# Reading the interface between a minibinder and a TerB family protein

The target is a tellurite resistance TerB family protein from the Vibrio harveyi group, possibly a single domain of it: AKADGHVDQHEMARIEQALTEMGADDHVRQLVHQELHKPLDPAEIARLATSPQQASEIYLASLIVADEQNFMEKAYLQELAKQLNLSPEVTYQLEAQLQ

The starting binder has 83 residues: MSRKEIIELYKKLKKMSPEEVKKEARKLMEELKSSSSSDSLIILALRIGIALKKLLKFPSESSIIIAHRIVSVFIRAYKQKKQ

The predicted pose of the binder on its target:
Amino acid sequence: AKADGHVDQHEMARIEQALTEMGADDHVRQLVHQELHKPLDPAEIARLATSPQQASEIYLASLIVADEQNFMEKAYLQELAKQLNLSPEVTYQLEAQLQ
Amino acid sequence: MSRKEIIELYKKLKKMSPEEVKKEARKLMEELKSSSSSDSLIILALRIGIALKKLLKFPSESSIIIAHRIVSVFIRAYKQKKQ
Repeated sequence: AKADGHVDQHEMARIEQALTEMGADDHVRQLVHQELHKPLDPAEIARLATSPQQASEIYLASLIVADEQNFMEKAYLQELAKQLNLSPEVTYQLEAQLQ
Repeated sequence: MSRKEIIELYKKLKKMSPEEVKKEARKLMEELKSSSSSDSLIILALRIGIALKKLLKFPSESSIIIAHRIVSVFIRAYKQKKQ
């Protein structure tokens, strides 16, 4: 299986169309092209958190997005939790809320 | 926004038709465009990511990558656009 996170041209077009239908600006759509070609760094996302509450919210939303957690997504989520400074007890509790 | 609200949004989106999800996503986008706080901007962007996952049914290996790249896009577009 291919789990490299590559976004092909077909997926890119679907994302752009959906964002346009949601009312995204042309500037946003151009940035989507730039960003979706980049490798993903969980530390980049983790640095956006400004509070422990927001760190938990970021992690929970990420769990929801990855509801079919393959090996790569599990590894990504583990690193994200580490970078967010979330303890295993907290991540366990957040994961339990979705089950 | 609380963790409870994120879970409630997810459960709500699971029940919606694609047209209803699009309407909810447009509402989230308008809130994001009008947001003056970086805290609300990040959470709104993640909520839009959840809606996009529902609408587009990303391959599972792409789901987090796409959603988090979209979060980065919104942060670049709106948080750092100051004159």

The site is largely helical, with nonpolar target residues such as Met22, Leu60 and Val65 among acidic ones such as Glu35 and Glu57. Every structure and outcome here comes from prediction, with nothing measured. Each variant changes the binder and is compared with the reference, the best design so far.

## Variant 1

How do Ile6Val, Asp39Glu, Ile64Met and Phe74Tyr fare together?

The variant ranks far worse, and no reliable complex is predicted. In the reference, binder Ile64 in helix 4 lies against target Ala66, Tyr76 and Leu77. Flexible methionine may fit there less well, but any of the changes could be responsible.

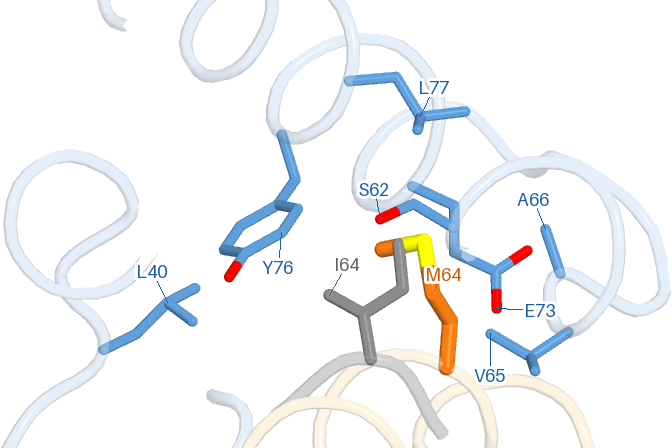
Ile64Met near target Ala66, Tyr76 and Leu77, with the old side chain gray, the new one orange and target residues blue. Throughout, dashed lines are the polar contacts of just the one model drawn; the description keeps to bonds found in a majority of the models.

## Variant 2

What follows from Ile48Met in helix 3 and Arg76Lys in helix 4?

The modelled interface improves, making this the reference. Binder Ile48 only grazed target Met22, whereas the longer methionine packs against it and Leu19. Binder Lys76 keeps the salt bridge to target Glu35 and adds packing on Leu31. Either gain could explain the result.

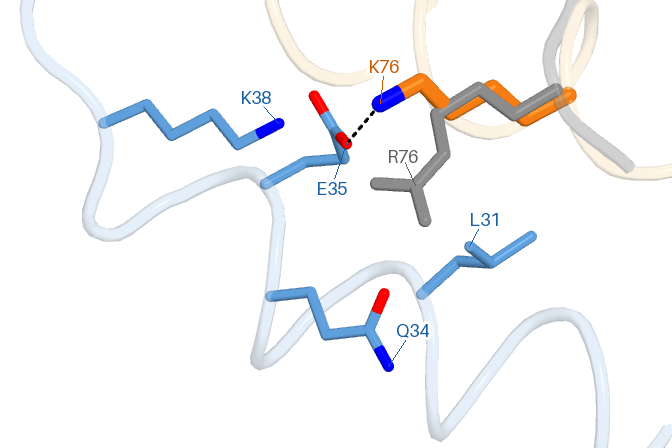
Arg76Lys beside target Leu31, Glu35 and Lys38.

## Variant 3

What is the effect of Leu46Lys, Ile50Lys, Ser72Gly and Tyr78Phe?

The set is computed to be strongly unfavorable, with no dependable pose. Binder Leu46 and Ile50 in helix 3 covered target Ile58, Ala61, Ile64 and Val65, where burying lysine charges is probably costly. Glycine also removes binder Ser72's hydrogen bond to target Glu44.

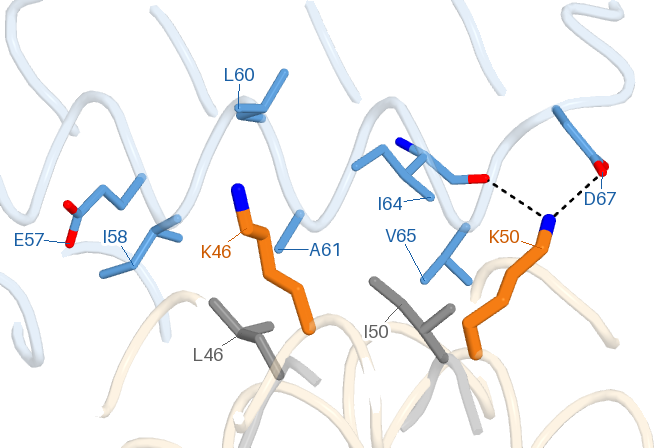
Leu46Lys and Ile50Lys near target Ile58, Ala61, Ile64 and Val65.

## Variant 4

How does Phe58Gly in the loop before helix 4 combine with Lys76Val?

The pair ranks far worse and yields no trustworthy complex. Glycine lacks the ring that rested on target Ile15, and valine cannot form a salt bridge with target Glu35. Either loss may matter.

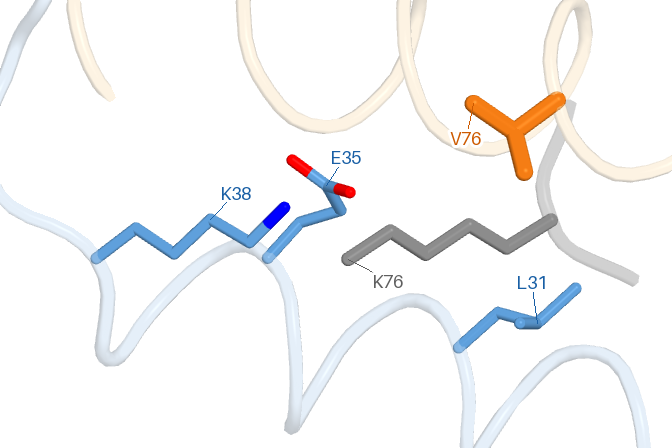
Lys76Val near target Leu31, Glu35 and Lys38.

## Variant 5

What do Ser2Gly and Arg3Val do in helix 1?

The ranking is essentially unchanged, and the reference stays. Binder Gly2 makes a backbone hydrogen bond to target Glu57. Binder Val3 retains arginine's packing on target Leu60 and Leu94 and adds Ser56 and Glu57. Extra contacts need not raise the ranking.

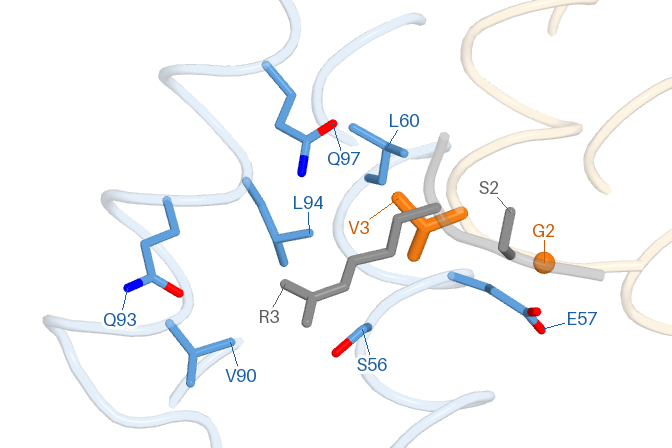
Arg3Val and Ser2Gly beside target Ser56, Glu57, Leu60 and Leu94.

## Variant 6

Where do Ala25Arg, Asp39Ser, Leu55Phe and Tyr78His lead?

The modelled interface deteriorates sharply, leaving no reliable pose. Binder Asp39, in a loop, hydrogen-bonded to target Thr50 and Gln54, which serine may not reach. Arginine might also crowd target Met22, where binder Ala25 sat.

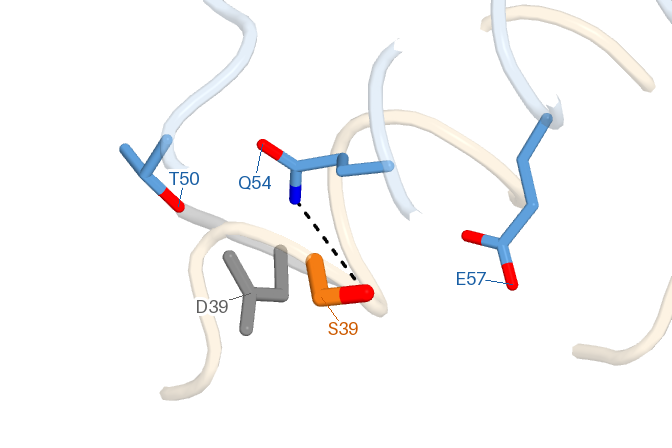
Asp39Ser near target Thr50 and Gln54.

## Variant 7

How does the binder respond to Ser38Leu, Asp39Leu, Leu52Ile and Ile70Tyr?

It ranks far worse, with its placement uncertain. Leucine cannot make binder Asp39's side-chain hydrogen bonds. In helix 3, binder Leu52 packed on target Leu19 and Met22, and isoleucine's earlier branch could disturb that fit.

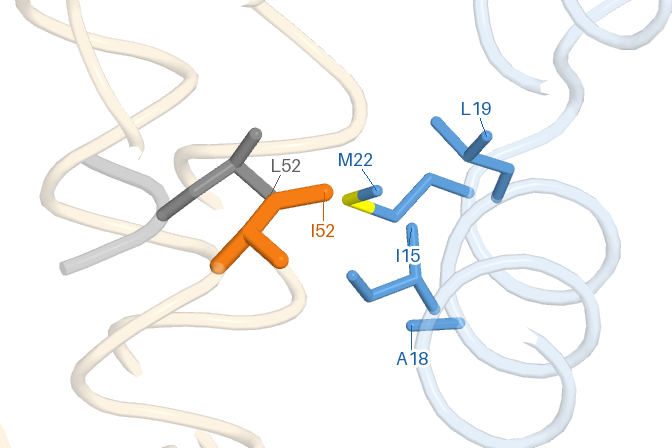
Leu52Ile near target Leu19 and Met22.

## Variant 8

What happens when Ser2Gly accompanies Ala67Lys in helix 4?

The pair is computed to be favorable and gives the new reference. Binder Lys67 keeps alanine's contact with target Val65, adding a salt bridge to Glu73 and a hydrogen bond to the Ala66 backbone. Binder Gly2 remains peripheral. The lysine's pairing is a plausible explanation, though it is not tested alone.

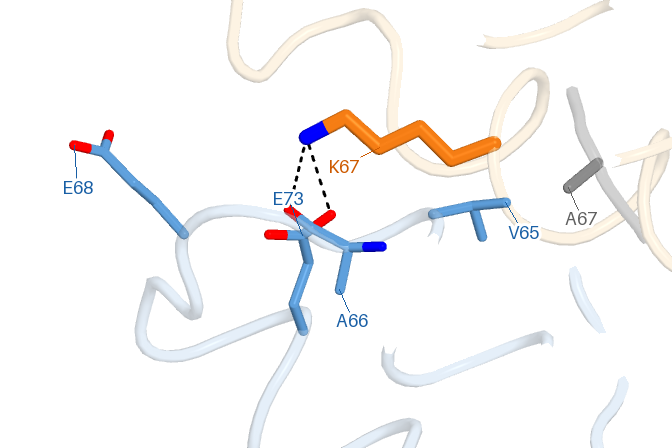
Ala67Lys beside target Val65, Ala66 and Glu73.

## Variant 9

What comes of Gly2Ser, Ile65Glu, Ile75Leu and Lys76Arg?

This variant ranks far worse. In helix 4, binder Arg76 preserves salt bridges to target Glu35 and Glu44, and binder Leu75 still meets target Leu48. Binder Glu65, however, loses isoleucine's packing on target Val7 and Leu36, suggesting that charge suits this nonpolar spot poorly.

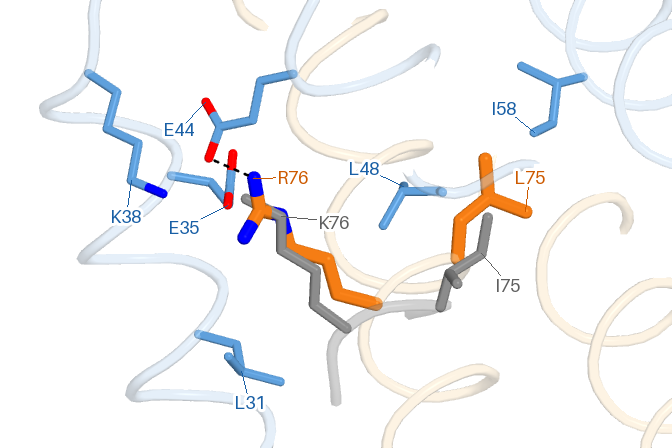
Lys76Arg and Ile75Leu near target Glu35, Glu44, Leu48 and Ile58.

## Variant 10

How does Arg3Pro fare with Lys22Leu, Ala25Leu and Arg26Gln in helix 2?

The modelled interface deteriorates markedly. Binder Pro3 loses contact with target Leu60. Binder Leu22 gains packing on target Met22 but gives up the salt bridge to Glu21, and the binder's Gln26 no longer packs on that glutamate. These losses may add up.

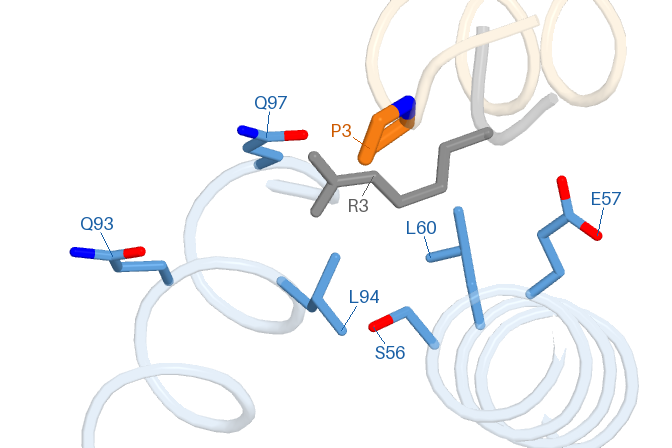
Arg3Pro near target Leu60 and Leu94.

## Variant 11

What results from Ile6Ser, Met29Val, Lys53Arg and Ser63Glu?

The combination is computed to be highly unfavorable. Small, polar Ser6 in binder helix 1 loses isoleucine's contacts with target Glu57 and Leu60. Binder Arg53 lacks lysine's salt bridge to target Asp67, while binder Val29 shifts from target Ala24 to Met22 and Gly23.

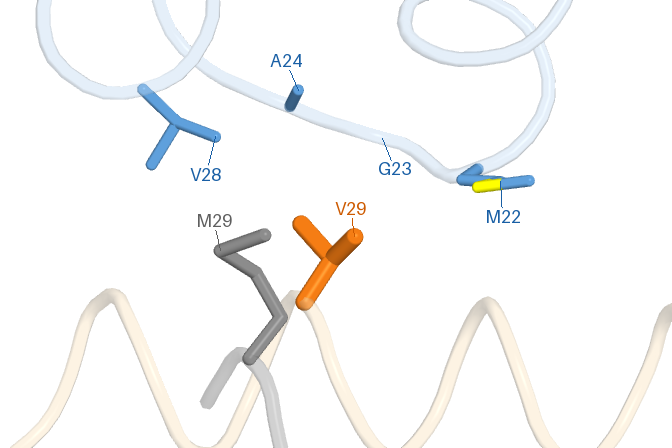
Met29Val beside target Met22, Gly23 and Ala24.

## Variant 12

What do Tyr10Leu, Arg26Leu, Ser62Phe and Ile75Met bring?

They rank far worse, and the model finds no convincing arrangement. Binder Arg26 in helix 2 hydrogen-bonded to the backbone of target Glu21, which a leucine side chain cannot do. Binder Tyr10's ring, which covered target Ile64 and Leu98, is also gone.

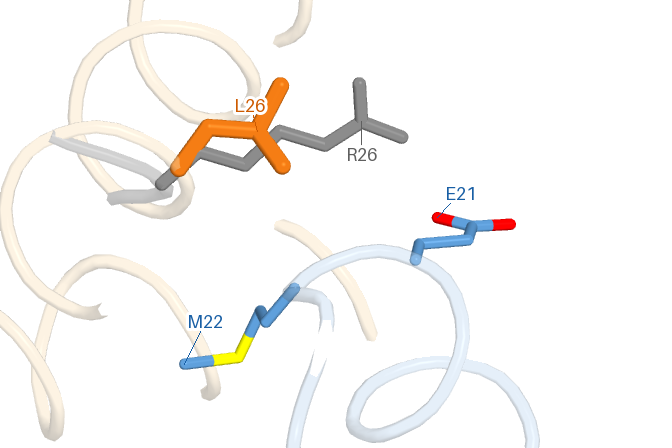
Arg26Leu near target Glu21 and Met22.

## Variant 13

What is the outcome of Met29Val with Val71Trp?

The modelled interface deteriorates greatly. Binder Val71 in helix 4 touched target Ala61 and Val65, but tryptophan keeps only Ala61, and nearby helix 3 loses packing on target Glu57. The ring may be too bulky, although Met29Val could also contribute.

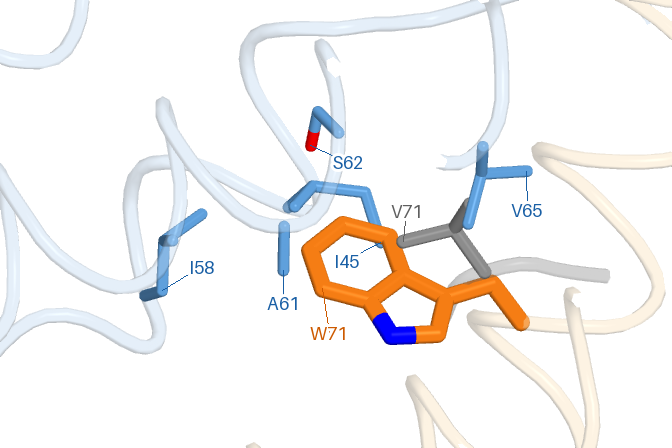
Val71Trp near target Ala61 and Val65.

## Variant 14

How do Ala25Ile, Leu46Phe, Val71Thr and Ala77Leu compare with the reference?

They rank far worse. Binder Thr71 loses steady target contact, perhaps because its hydroxyl suits the nonpolar patch poorly. Binder Phe46 trades target Glu57 for Ser62. Binder Leu77 gains packing on target Val28 and Leu31 but loses the backbone hydrogen bond to His27.

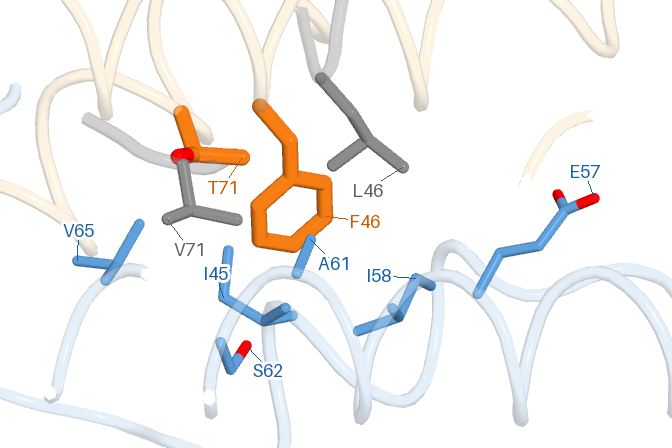
Leu46Phe and Val71Thr near target Ile58, Ala61, Ser62 and Val65.

## Variant 15

What follows from Arg26Tyr, Leu56Phe, Ile64Leu and Ile70Leu?

The changes are computed to be strongly unfavorable. Binder Leu64 keeps the same partners as isoleucine. Binder Tyr26 and Phe56, however, lose hydrogen bonds to target Glu21 and Arg14 respectively, and the phenylalanine leaves target Ile15. The rings may displace these ties.

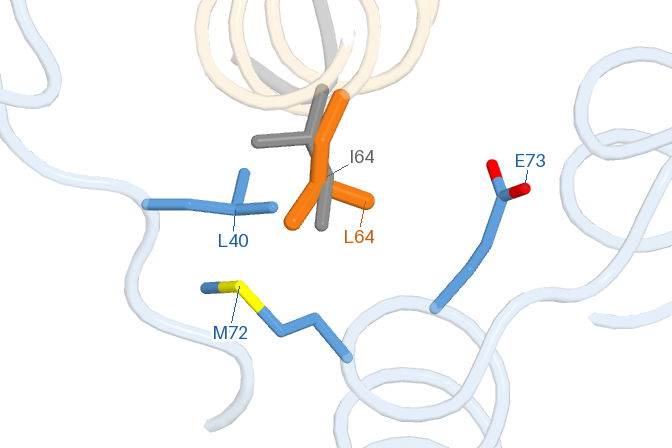
Ile64Leu beside target Leu40, Met72 and Glu73.

## Variant 16

How do Ile6Leu, Ile42Val, Leu55Tyr and Val71Leu fare?

The variant ranks better and becomes the reference. Binder Leu6 and Val42 keep their predecessors' contacts. In helix 3, binder Tyr55 retains target Met22, adds Ala18 and hydrogen-bonds to Glu21, using both ring and hydroxyl. Binder Leu71 reaches target Ser62 as well as Ala61 and Val65, perhaps filling the space without tryptophan's bulk. No single change can be credited.

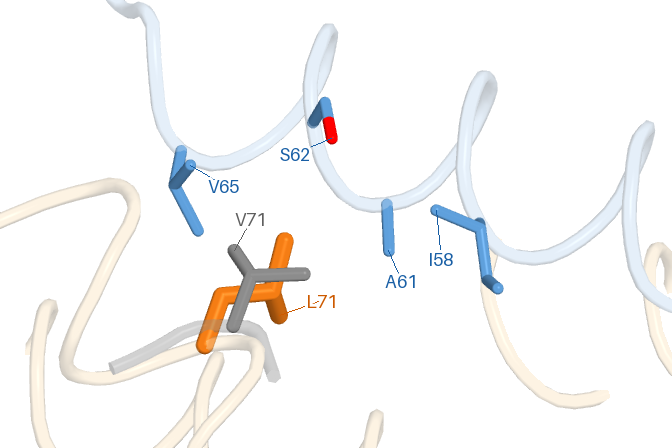
Val71Leu beside target Ala61, Ser62 and Val65.

## Variant 17

What is the effect of Arg3Tyr, Tyr10Arg, Ile70Leu and Ile75Leu?

The modelled interface deteriorates substantially. Binder Tyr3 spreads onto target Ser56, Glu57 and Gln97, but binder Arg10 loses target Leu98 and binder Leu70 loses target Ile15. Wider contact at the tip of helix 1 apparently does not compensate.

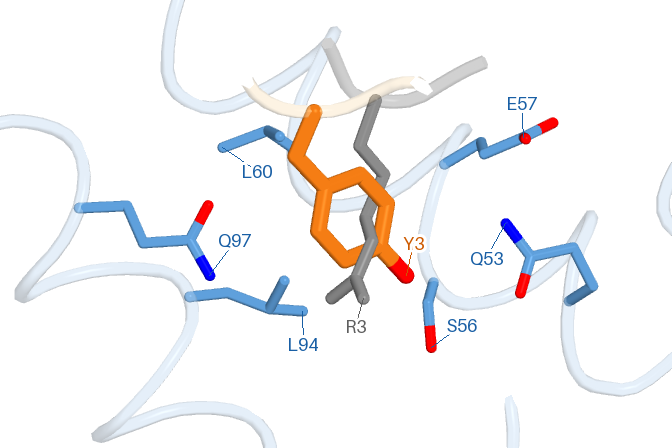
Arg3Tyr near target Ser56, Glu57, Leu60, Leu94 and Gln97.

## Variant 18

What happens with Leu46Tyr, Glu61Pro, Ile65Arg and Ala77Asp?

The variant ranks far worse, and the binder shifts position. Binder Tyr46 leaves target Glu57, Ile58 and Ala61 for Ile64, and binder Arg65 loses packing on target Val7 and Leu36. Binder Asp77 sits near target Asp25, where like charges probably repel.

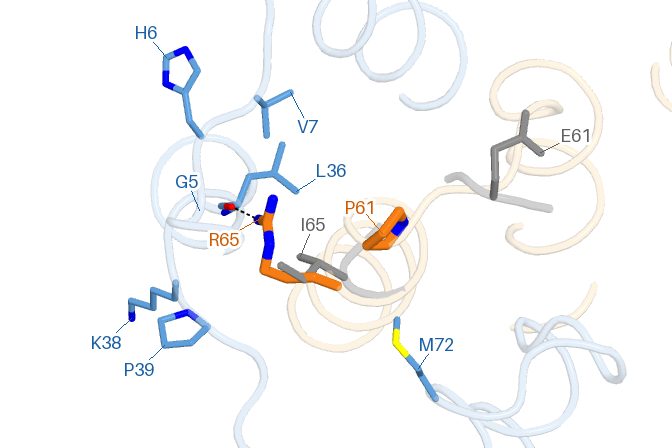
Ile65Arg and Glu61Pro near target Gly5, Val7, Leu36 and Met72.

## What the predictions favor

The best design is variant 16: MGRKELIELYKKLKKMSPEEVKKEARKLMEELKSSSSSDSLVILALRMGIALKKYLKFPSESSIIIKHRILSVFIKAYKQKKQ

It carries Ser2Gly, Ile6Leu, Ile42Val, Ile48Met, Leu55Tyr, Ala67Lys, Val71Leu and Arg76Lys. It ranks far better than the start, and its interface is confidently predicted.

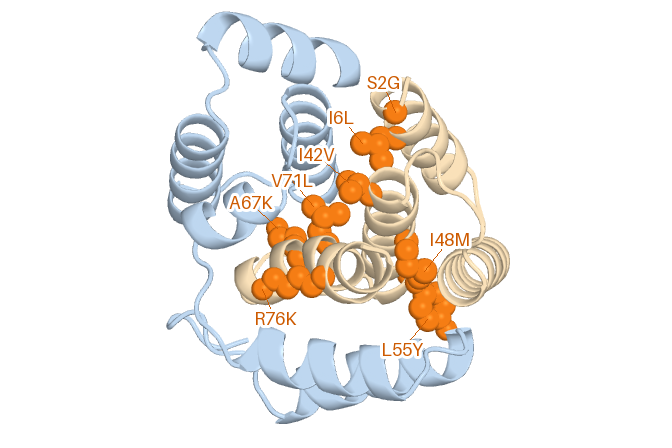
The final complex, with the target pale blue, the binder pale orange and side chains that differ from the start as orange spheres.

Because changes come in groups, preferences at single positions are inferences. The predictions favor medium-sized nonpolar side chains at binder positions 46, 50 and 71, covering the target helix from Ile58 to Val65. They also favor them at position 6, against target Leu60, and position 65, against target Val7 and Leu36. Rings suit binder positions 10, 55 and 58, over target Leu98, Met22 and Ile15 respectively.

Around this packing, the favored binder meets acidic groups with positive ones: its Lys53 pairs with target Asp67, its Lys67 with target Glu73, and its Arg69 and Lys76 with target Glu35 and Glu44. Binder Arg26 and Tyr55 supply hydrogen bonds to target Glu21.

The predictions argue against charges at binder positions 46, 50 and 65, a very bulky or polar side chain at 71, and an acid facing target Asp25. They also discourage giving up established hydrogen bonds and salt bridges for extra packing alone.